Designing an antibody Fv against TusB

The binder covers a mixed surface of the protein TusB from Candidatus Erwinia haradaeae, where a proline-containing loop runs into a short strand, with helices and further loops on either side. All structures and binding outcomes here come from computational prediction, not from measurement.

Target sequence: MLHTISRSPFYCDFPAILRLMSAGDDVLLLEDGVLSAIQGAETLKGLLNIMISLYILKEDLIARGLLIYISPQAQVISYDGFIELKIQHAQQISW

Starting design: VH: EVQLQQSGAELVKPGASVKLSCTASGFKYDDPQLHWVKQRPEKGLEWIGRIEIYFGLAKYDPKFQDKATITADTSSNTAYLQLSSLTSEDTAVYYCAGFYKSGLGYWGQGTTLTVSS VL: DIQMTQSPASLSASVGETVTITCRASGNINYGLAWYQQKQGKSPQLLVYNTANLADGVPSRFSGSGSGTQYSLKINSLQPEDFGSYYCQHNYEDPWTFGGGTKLEIK

The two are predicted to dock like this:
Amino acid sequence: MLHTISRSPFYCDFPAILRLMSAGDDVLLLEDGVLSAIQGAETLKGLLNIMISLYILKEDLIARGLLIYISPQAQVISYDGFIELKIQHAQQISW
Amino acid sequence: EVQLQQSGAELVKPGASVKLSCTASGFKYDDPQLHWVKQRPEKGLEWIGRIEIYFGLAKYDPKFQDKATITADTSSNTAYLQLSSLTSEDTAVYYCAGFYKSGLGYWGQGTTLTVSS
Amino acid sequence: DIQMTQSPASLSASVGETVTITCRASGNINYGLAWYQQKQGKSPQLLVYNTANLADGVPSRFSGSGSGTQYSLKINSLQPEDFGSYYCQHNYEDPWTFGGGTKLEIK
């Protein structure tokens, strides 16, 4: 299953979102959702505790000046990579 | 299909430097995070470091910080490992590996480096 | 730095047996552990990521488990093709260190 998160963790019920994820799911961070993967953040620890694979849209990192602050456990993808990731998943949830 | 193609075997003298390469192709997500791993004869795997090709950010195991320099060329999708002041302890197979699904999911064929007087 | 202590260093077992390889981390690695298999003369291959998730194409007789500082790889019903070396690696923080390896020999 693919989960996409576009909202800042400061403006949504992030723990509730995590409870709907399962080990082996893919999680894609977009827009302000990229703030969830800052190295050392509690939101990142929450995601990694679920044993998911984490992806981040490169364009949204660049737009926010966050490139050097993002955890190396996340795979940074371009917009073309984002399209490929969405094509690979029959079941998707947007948050 | 994702492929990591490494440069050919090297035979070099002590005190010299060498530059090994790893070219990535077929990555669907198009932003490779490439890692370098050393394996001495009949020894285990040692993590040297990594680079994000498009960002140019390299990180090293501290024990390799004075030995290794990791760089990238975004136009050719290639990462490089430069090893300096070579000694017999640098004789090893050097692997490049690509980060995928929270692990090193893709591996190159390895490059054998022999340091001999 | 987090060090990985892998045991045993070598292991002999018969086809059909169940074996377990363990890795202990010097600090909490929060499920950030992978297992690799390396056959003689070949590159390593990813078996398990995030403690328990099987990589694509890995048979279900392989399973990973653990939490905190203690992790294990279990191989049920050992097959002849399982012969080789096994390594754990954490990715919780830099450096992403490997365990010392386990050489699995089939009797």

Numbering is sequential along each chain. Binder residues are labelled VH or VL, and unlabelled residues belong to the target. Each trial is built on and compared with the parent, the best design up to that point.

Trial 1. Given VL Y31G, the variant is expected to fall short of the parent in binding TusB. This CDR-L1 tyrosine rests against N49 and M51, whereas glycine keeps no steady contact. Across the interface, VH Y29 trades I77 for D80 and hydrogen bonds with S78, and VH K28 leaves E84. The likely cost is leaving N49 and M51 without this side chain as a partner. The parent stays.

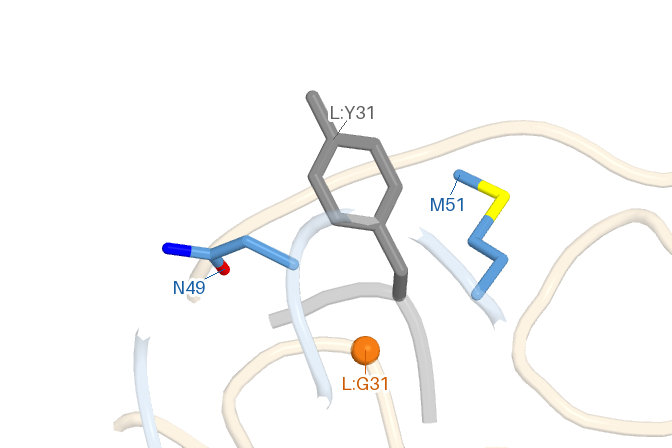
VL Y31G is shown beside N49 and M51, with the old side chain gray, the new one orange and target residues blue. Here and below, any dashes link polar atoms that lie close in one sampled model; some don't hold up in repeat predictions, and the text doesn't count them.

Trial 2. Judged against the parent, VH K28E, VH R50Y and VL Y92N together confer no real change in predicted binding. In CDR-H1, VH K28 lies against E84, and the glutamate loses that contact, as might be expected of like charges. In CDR-H2, tyrosine covers P72 as arginine did. In CDR-L3, VL N92 makes a backbone hydrogen bond to Q73, which the tyrosine only grazed. These effects may be small or may cancel, and none of the substitutions is kept.

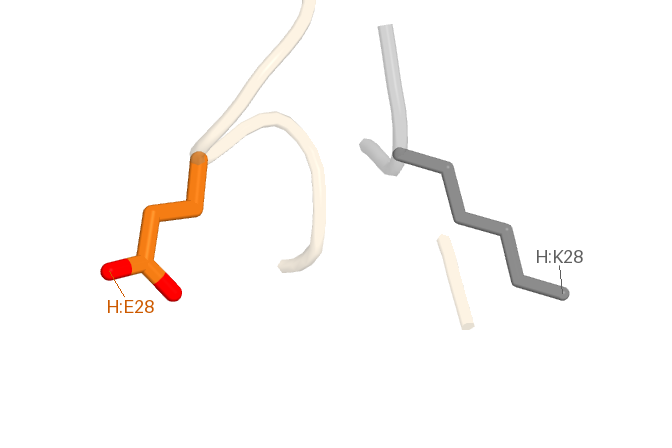
VH K28E is shown with the old binder laid onto the new pose and no target residue near enough to draw.

Trial 3. Carrying VH L57Q, the binder is predicted to attach about as firmly as the parent. The CDR-H2 leucine sits against the helix residue I68, while the more polar glutamine only brushes it. This hydrophobic contact apparently contributes little, and the leucine remains.

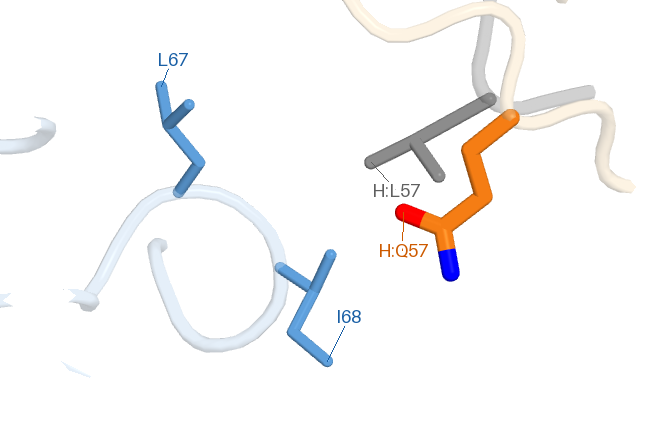
VH L57Q is shown near L67 and I68.

Trial 4. Following VH D31Y, the binder is expected to hold TusB about as tightly as before. The CDR-H1 aspartate touches V76. Tyrosine spreads over K58, V76, I77 and S78 and adds a backbone-to-backbone hydrogen bond with V76, while VH K28 loses E84. A wider footprint brings no predicted advantage here, so the parent is unchanged.

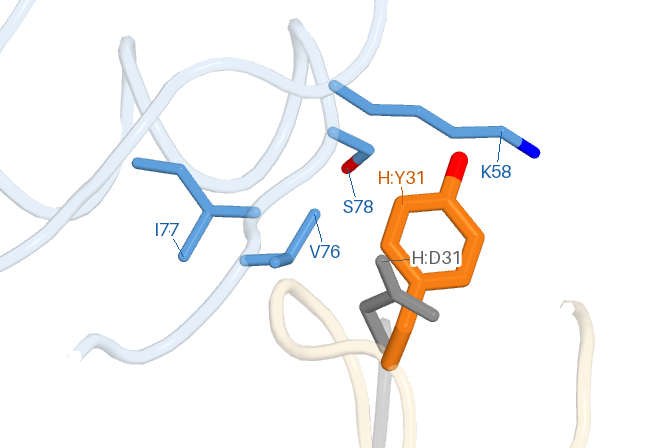
VH D31Y is shown with K58, V76, I77 and S78.

Trial 5. With VH Y54T, the variant should roughly equal the parent in predicted binding. Both the ring and the smaller threonine in CDR-H2 merely skim K58, so there is probably little to lose. Nearby, VH Y29 moves from I77 to E84, VH K28 leaves E84, and VH D30 gains a hydrogen bond to Q75. The substitution is not carried forward.

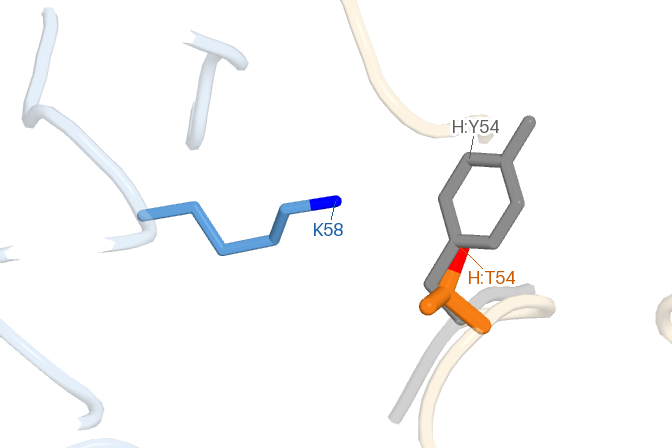
VH Y54T is shown beside K58.

Trial 6. Against the parent, VL N30Y confers improved predicted binding. The CDR-L1 asparagine hydrogen-bonds to N49, whereas tyrosine lies along K45 and L48 on the same helix. A broad ring suits a leucine and the aliphatic stem of a lysine, which plausibly outweighs the lost bond. Elsewhere, VH F55 gains I62, VH Y29 reaches E84 and VL N91 adds a hydrogen bond to Q73, though VH Q33 loses its bond to the P72 backbone. This variant becomes the parent.

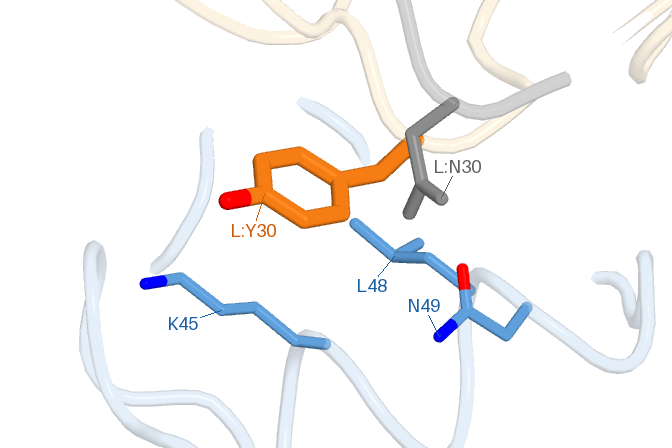
VL N30Y is shown with K45, L48 and N49.

Trial 7. Carrying VH F99V, VL Y30E and VL Y31I, the binder is predicted to attach far less firmly. In the parent, VH F99 in CDR-H3 covers Q73 and Q75, VL Y30 covers K45 and L48, and VL Y31 covers N49 and M51. The variant cannot be placed reliably on the target, so its contacts are unknown. Removing these aromatic rings together may strip away too much packing, but no single substitution can be blamed. All are discarded.

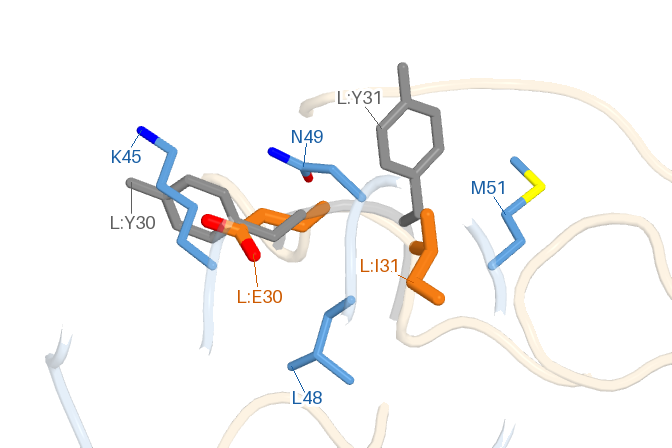
VL Y31I and VL Y30E are shown with K45, L48, N49 and M51.

Trial 8. Following VL Y31N, the binder is expected to hold on about as tightly as the parent. Asparagine preserves the tyrosine's contact with M51 and replaces its packing against N49 with a hydrogen bond to that residue's backbone. VL T51 also meets M51, VH Q33 regains the P72 backbone, and VH Y29 bonds backbone to backbone with S78. Set beside the glycine result, this suggests that the position needs to engage the target but need not be aromatic. The parent keeps its tyrosine.

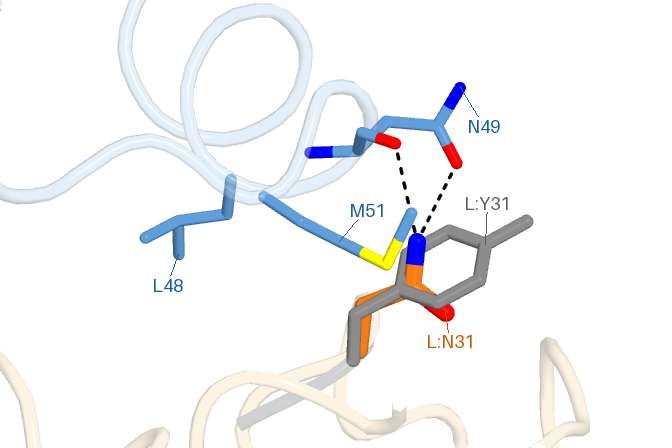
VL Y31N is shown with L48, N49 and M51.

Trial 9. Given VL Y30R, the variant is expected to bind less well than the parent. Arginine gives up the ring's packing against K45 and L48 and makes only glancing contact with L48 and N49. A flexible, positive side chain is probably a poor neighbour for K45. VH F55 also loses I62, and VH Y29 shifts from L85 and Q88 toward S78 and D80. The tyrosine stays.

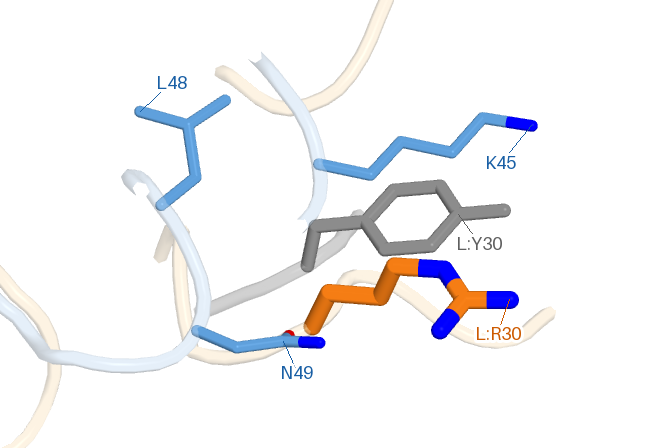
VL Y30R is shown with K45, L48 and N49.

Trial 10. Relative to the parent, VH D30R, VH D31Q and VL E93L together diminish predicted binding. VH D30 only grazes S78, and the arginine is similarly loose along Q75, V76 and I77. VH D31 forms a salt bridge with K58 in this parent, which glutamine exchanges for packing against V76 and I77 and a backbone bond with V76. In CDR-L3, leucine settles against Q39, which glutamate hardly reached. Making CDR-H1 more positive near K58 may hurt, though VH D31Y removed a charge without penalty and nothing here isolates the cause. The set is dropped.

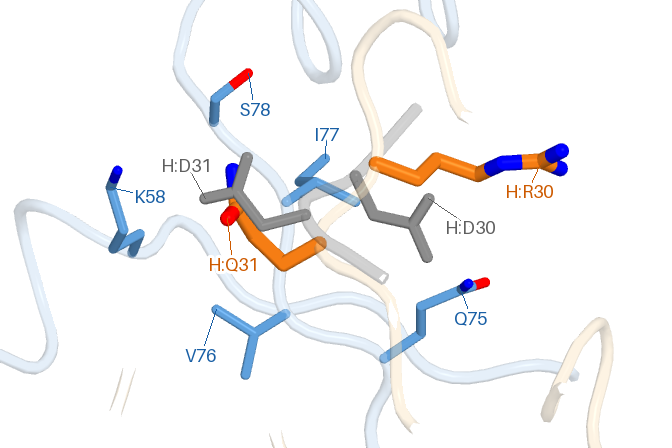
VH D31Q and VH D30R are shown with K58, Q75, V76, I77 and S78.

Trial 11. Carrying VH E52R, VL Y31N and VL N91S, the binder is predicted to attach more firmly. In CDR-H2, the glutamate scarcely meets V76, whereas arginine hydrogen-bonds to the backbone of S71 and A74. Its guanidinium group is well suited to the carbonyl oxygens of a loop. VL N31 again bonds to the N49 backbone and touches M51. In CDR-L3, serine retains a hydrogen bond to Q73 but gives up the asparagine's packing and backbone bond there. VH Q33 regains P72, VH L57 meets I68 and VL Y30 reaches N49, while VH Y29 leaves L85 and Q88. Because VL Y31N alone was neutral, the gain probably involves one or both of the other substitutions. All three enter the new parent.

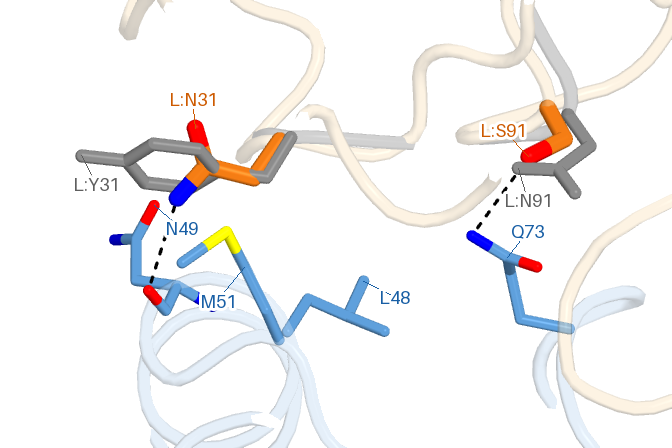
VL Y31N and VL N91S are shown with L48, N49, M51 and Q73.

Trial 12. Following VL Y30T, the binder is expected to hold TusB less tightly. Tyrosine spans K45 and N49, but threonine reaches only N49. VL N31 adds a hydrogen bond to N49, yet VL Y92 loses its backbone bond to Q39 and VH F55 leaves V76. Like the original asparagine, threonine seems too short to cover the helix. The parent is retained.

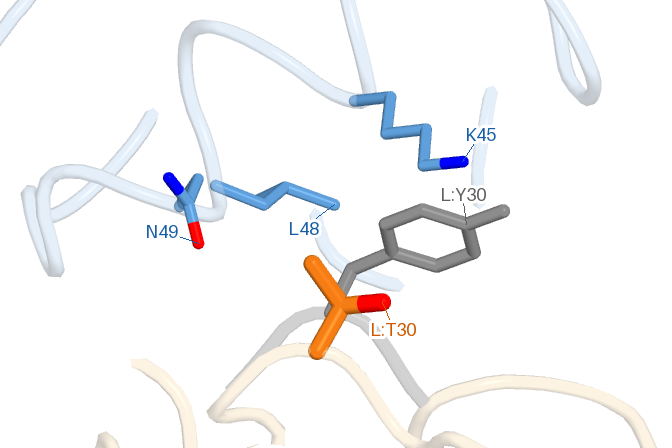
VL Y30T is shown with K45, L48 and N49.

Trial 13. Given VL Y30F, VL Y92I and VL E93R, the variant is expected to fall far short of the parent. Phenylalanine keeps K45 but loses N49. VL I92 keeps the backbone bond to Q39 and adds one to Q73, but loses the tyrosine's packing against L48. VL R93 stays as peripheral as the glutamate, brushing Q39 and Q73, and VL S91 now bonds to Q73 through its backbone. Thinner coverage of the helix may contribute, although these modest changes do not fully explain so large a drop. None is kept.

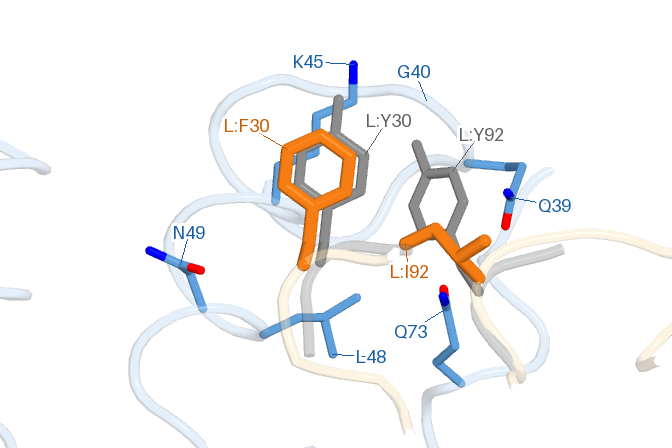
VL Y92I and VL Y30F are shown with Q39, G40, K45, L48, N49 and Q73.

Trial 14. Judged against the parent, VL N53I confers improved predicted binding. The CDR-L2 asparagine hydrogen-bonds to the M51 backbone, whereas isoleucine rests against A23 in a neighbouring loop. VL S91 also gains packing against Q73. Burying the alanine's methyl group may be worth more than a hydrogen bond that water can replace. This variant is the new parent.

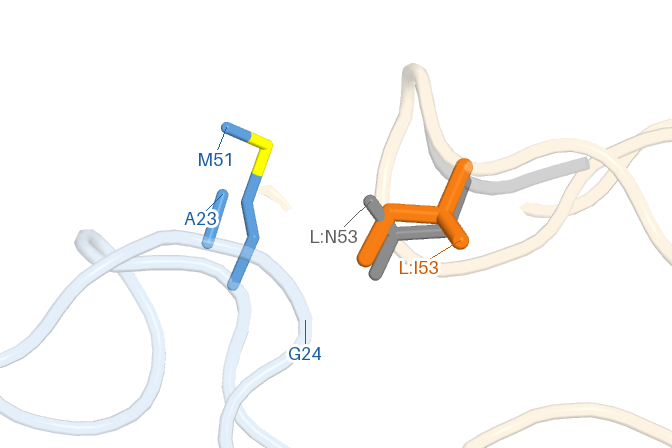
VL N53I is shown with A23, G24 and M51.

Trial 15. Carrying VH D31N, the binder is predicted to attach with much the same firmness. The aspartate's backbone bond with V76 gives way to light contact with K58, V76, I77 and S78, while VH L57 gains L67. As with tyrosine at this position, the result suggests that the negative charge is dispensable. The aspartate remains.

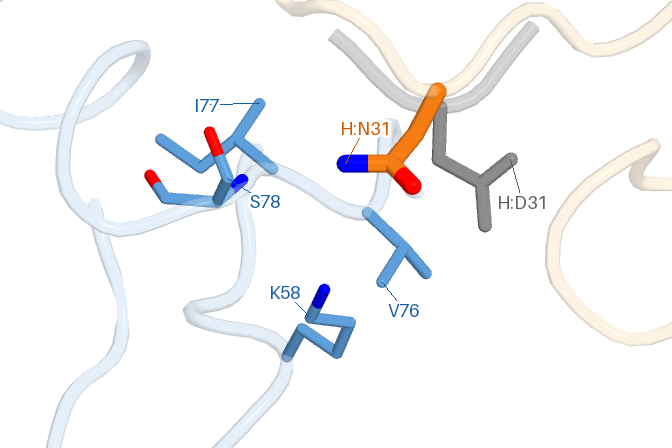
VH D31N is shown with K58, V76, I77 and S78.

Trial 16. Following VL A52I, the binder is expected to bind about as tightly as the parent. The CDR-L2 alanine hardly reaches M51, and isoleucine makes fuller contact. The pairing is chemically reasonable, but VL N31 and VL N50 already touch this methionine, so more cover may add little. The substitution is not kept.

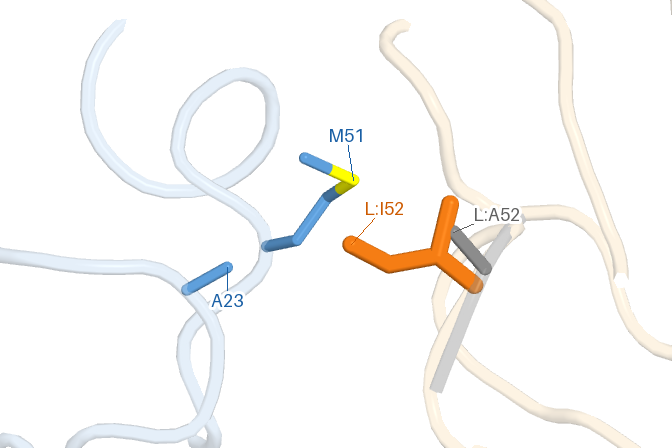
VL A52I is shown with A23 and M51.

Trial 17. Given VL G32A, the variant is expected to roughly match the parent. Glycine and alanine at this CDR-L1 position both make only faint contact with Q73, and VL S91 loses its packing against that residue. The added methyl group seems tolerated without being useful, and the parent stands.

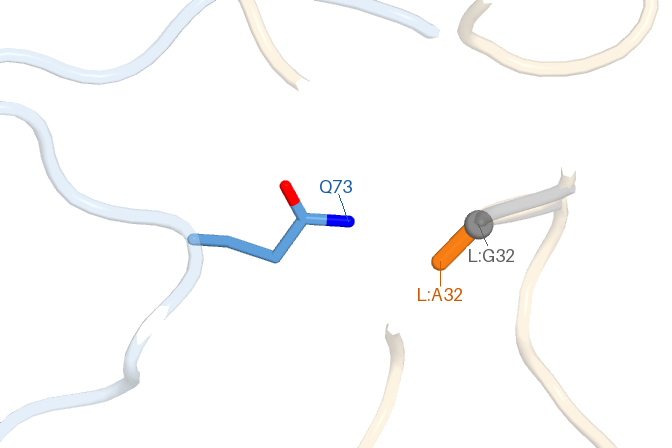
VL G32A is shown beside Q73.

The best design overall comes from trial 14 and carries VH E52R with VL N30Y, VL Y31N, VL N53I and VL N91S. It is predicted to bind far better than the starting design, and its interface is modelled with confidence.

Final design: VH: EVQLQQSGAELVKPGASVKLSCTASGFKYDDPQLHWVKQRPEKGLEWIGRIRIYFGLAKYDPKFQDKATITADTSSNTAYLQLSSLTSEDTAVYYCAGFYKSGLGYWGQGTTLTVSS VL: DIQMTQSPASLSASVGETVTITCRASGNIYNGLAWYQQKQGKSPQLLVYNTAILADGVPSRFSGSGSGTQYSLKINSLQPEDFGSYYCQHSYEDPWTFGGGTKLEIK

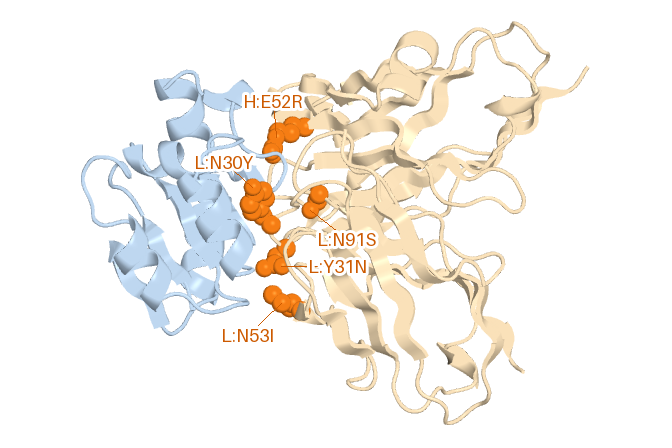
The final complex is shown with the target pale blue, the binder pale orange and the side chains that differ from the start as orange spheres.

On the helix bearing K45, L48 and N49, the predictions favor broad aromatic cover. Tyrosine at VL 30 outperforms asparagine, arginine and threonine, and VL Y92 lies against L48. Beside it, VL 31 appears to need a side chain that engages N49 and M51, with either tyrosine or asparagine serving. Near A23, hydrophobic isoleucine is favored over asparagine at VL 53.

The loop from S71 to A74 is modelled with polar partners and packing around them. VH R52 and VH Q33 bond to its backbone, VL S91 and VH S102 bond to Q73, VH R50 and VL W96 lie against P72, and VH F99 covers Q73 and Q75. Further out, VH Y29 bonds with S78, VH F55 covers K58, I62, L67 and V76, and VH K101 forms a salt bridge with D26. None of these positions was tested alone, so their individual worth is uncertain.

The predictions show little preference among the single substitutions tried at VH 31, VH 54, VH 57, VL 32 and VL 52. They argue against glycine at VL 31, against short or positive side chains at VL 30, and against removing several interface aromatics at once.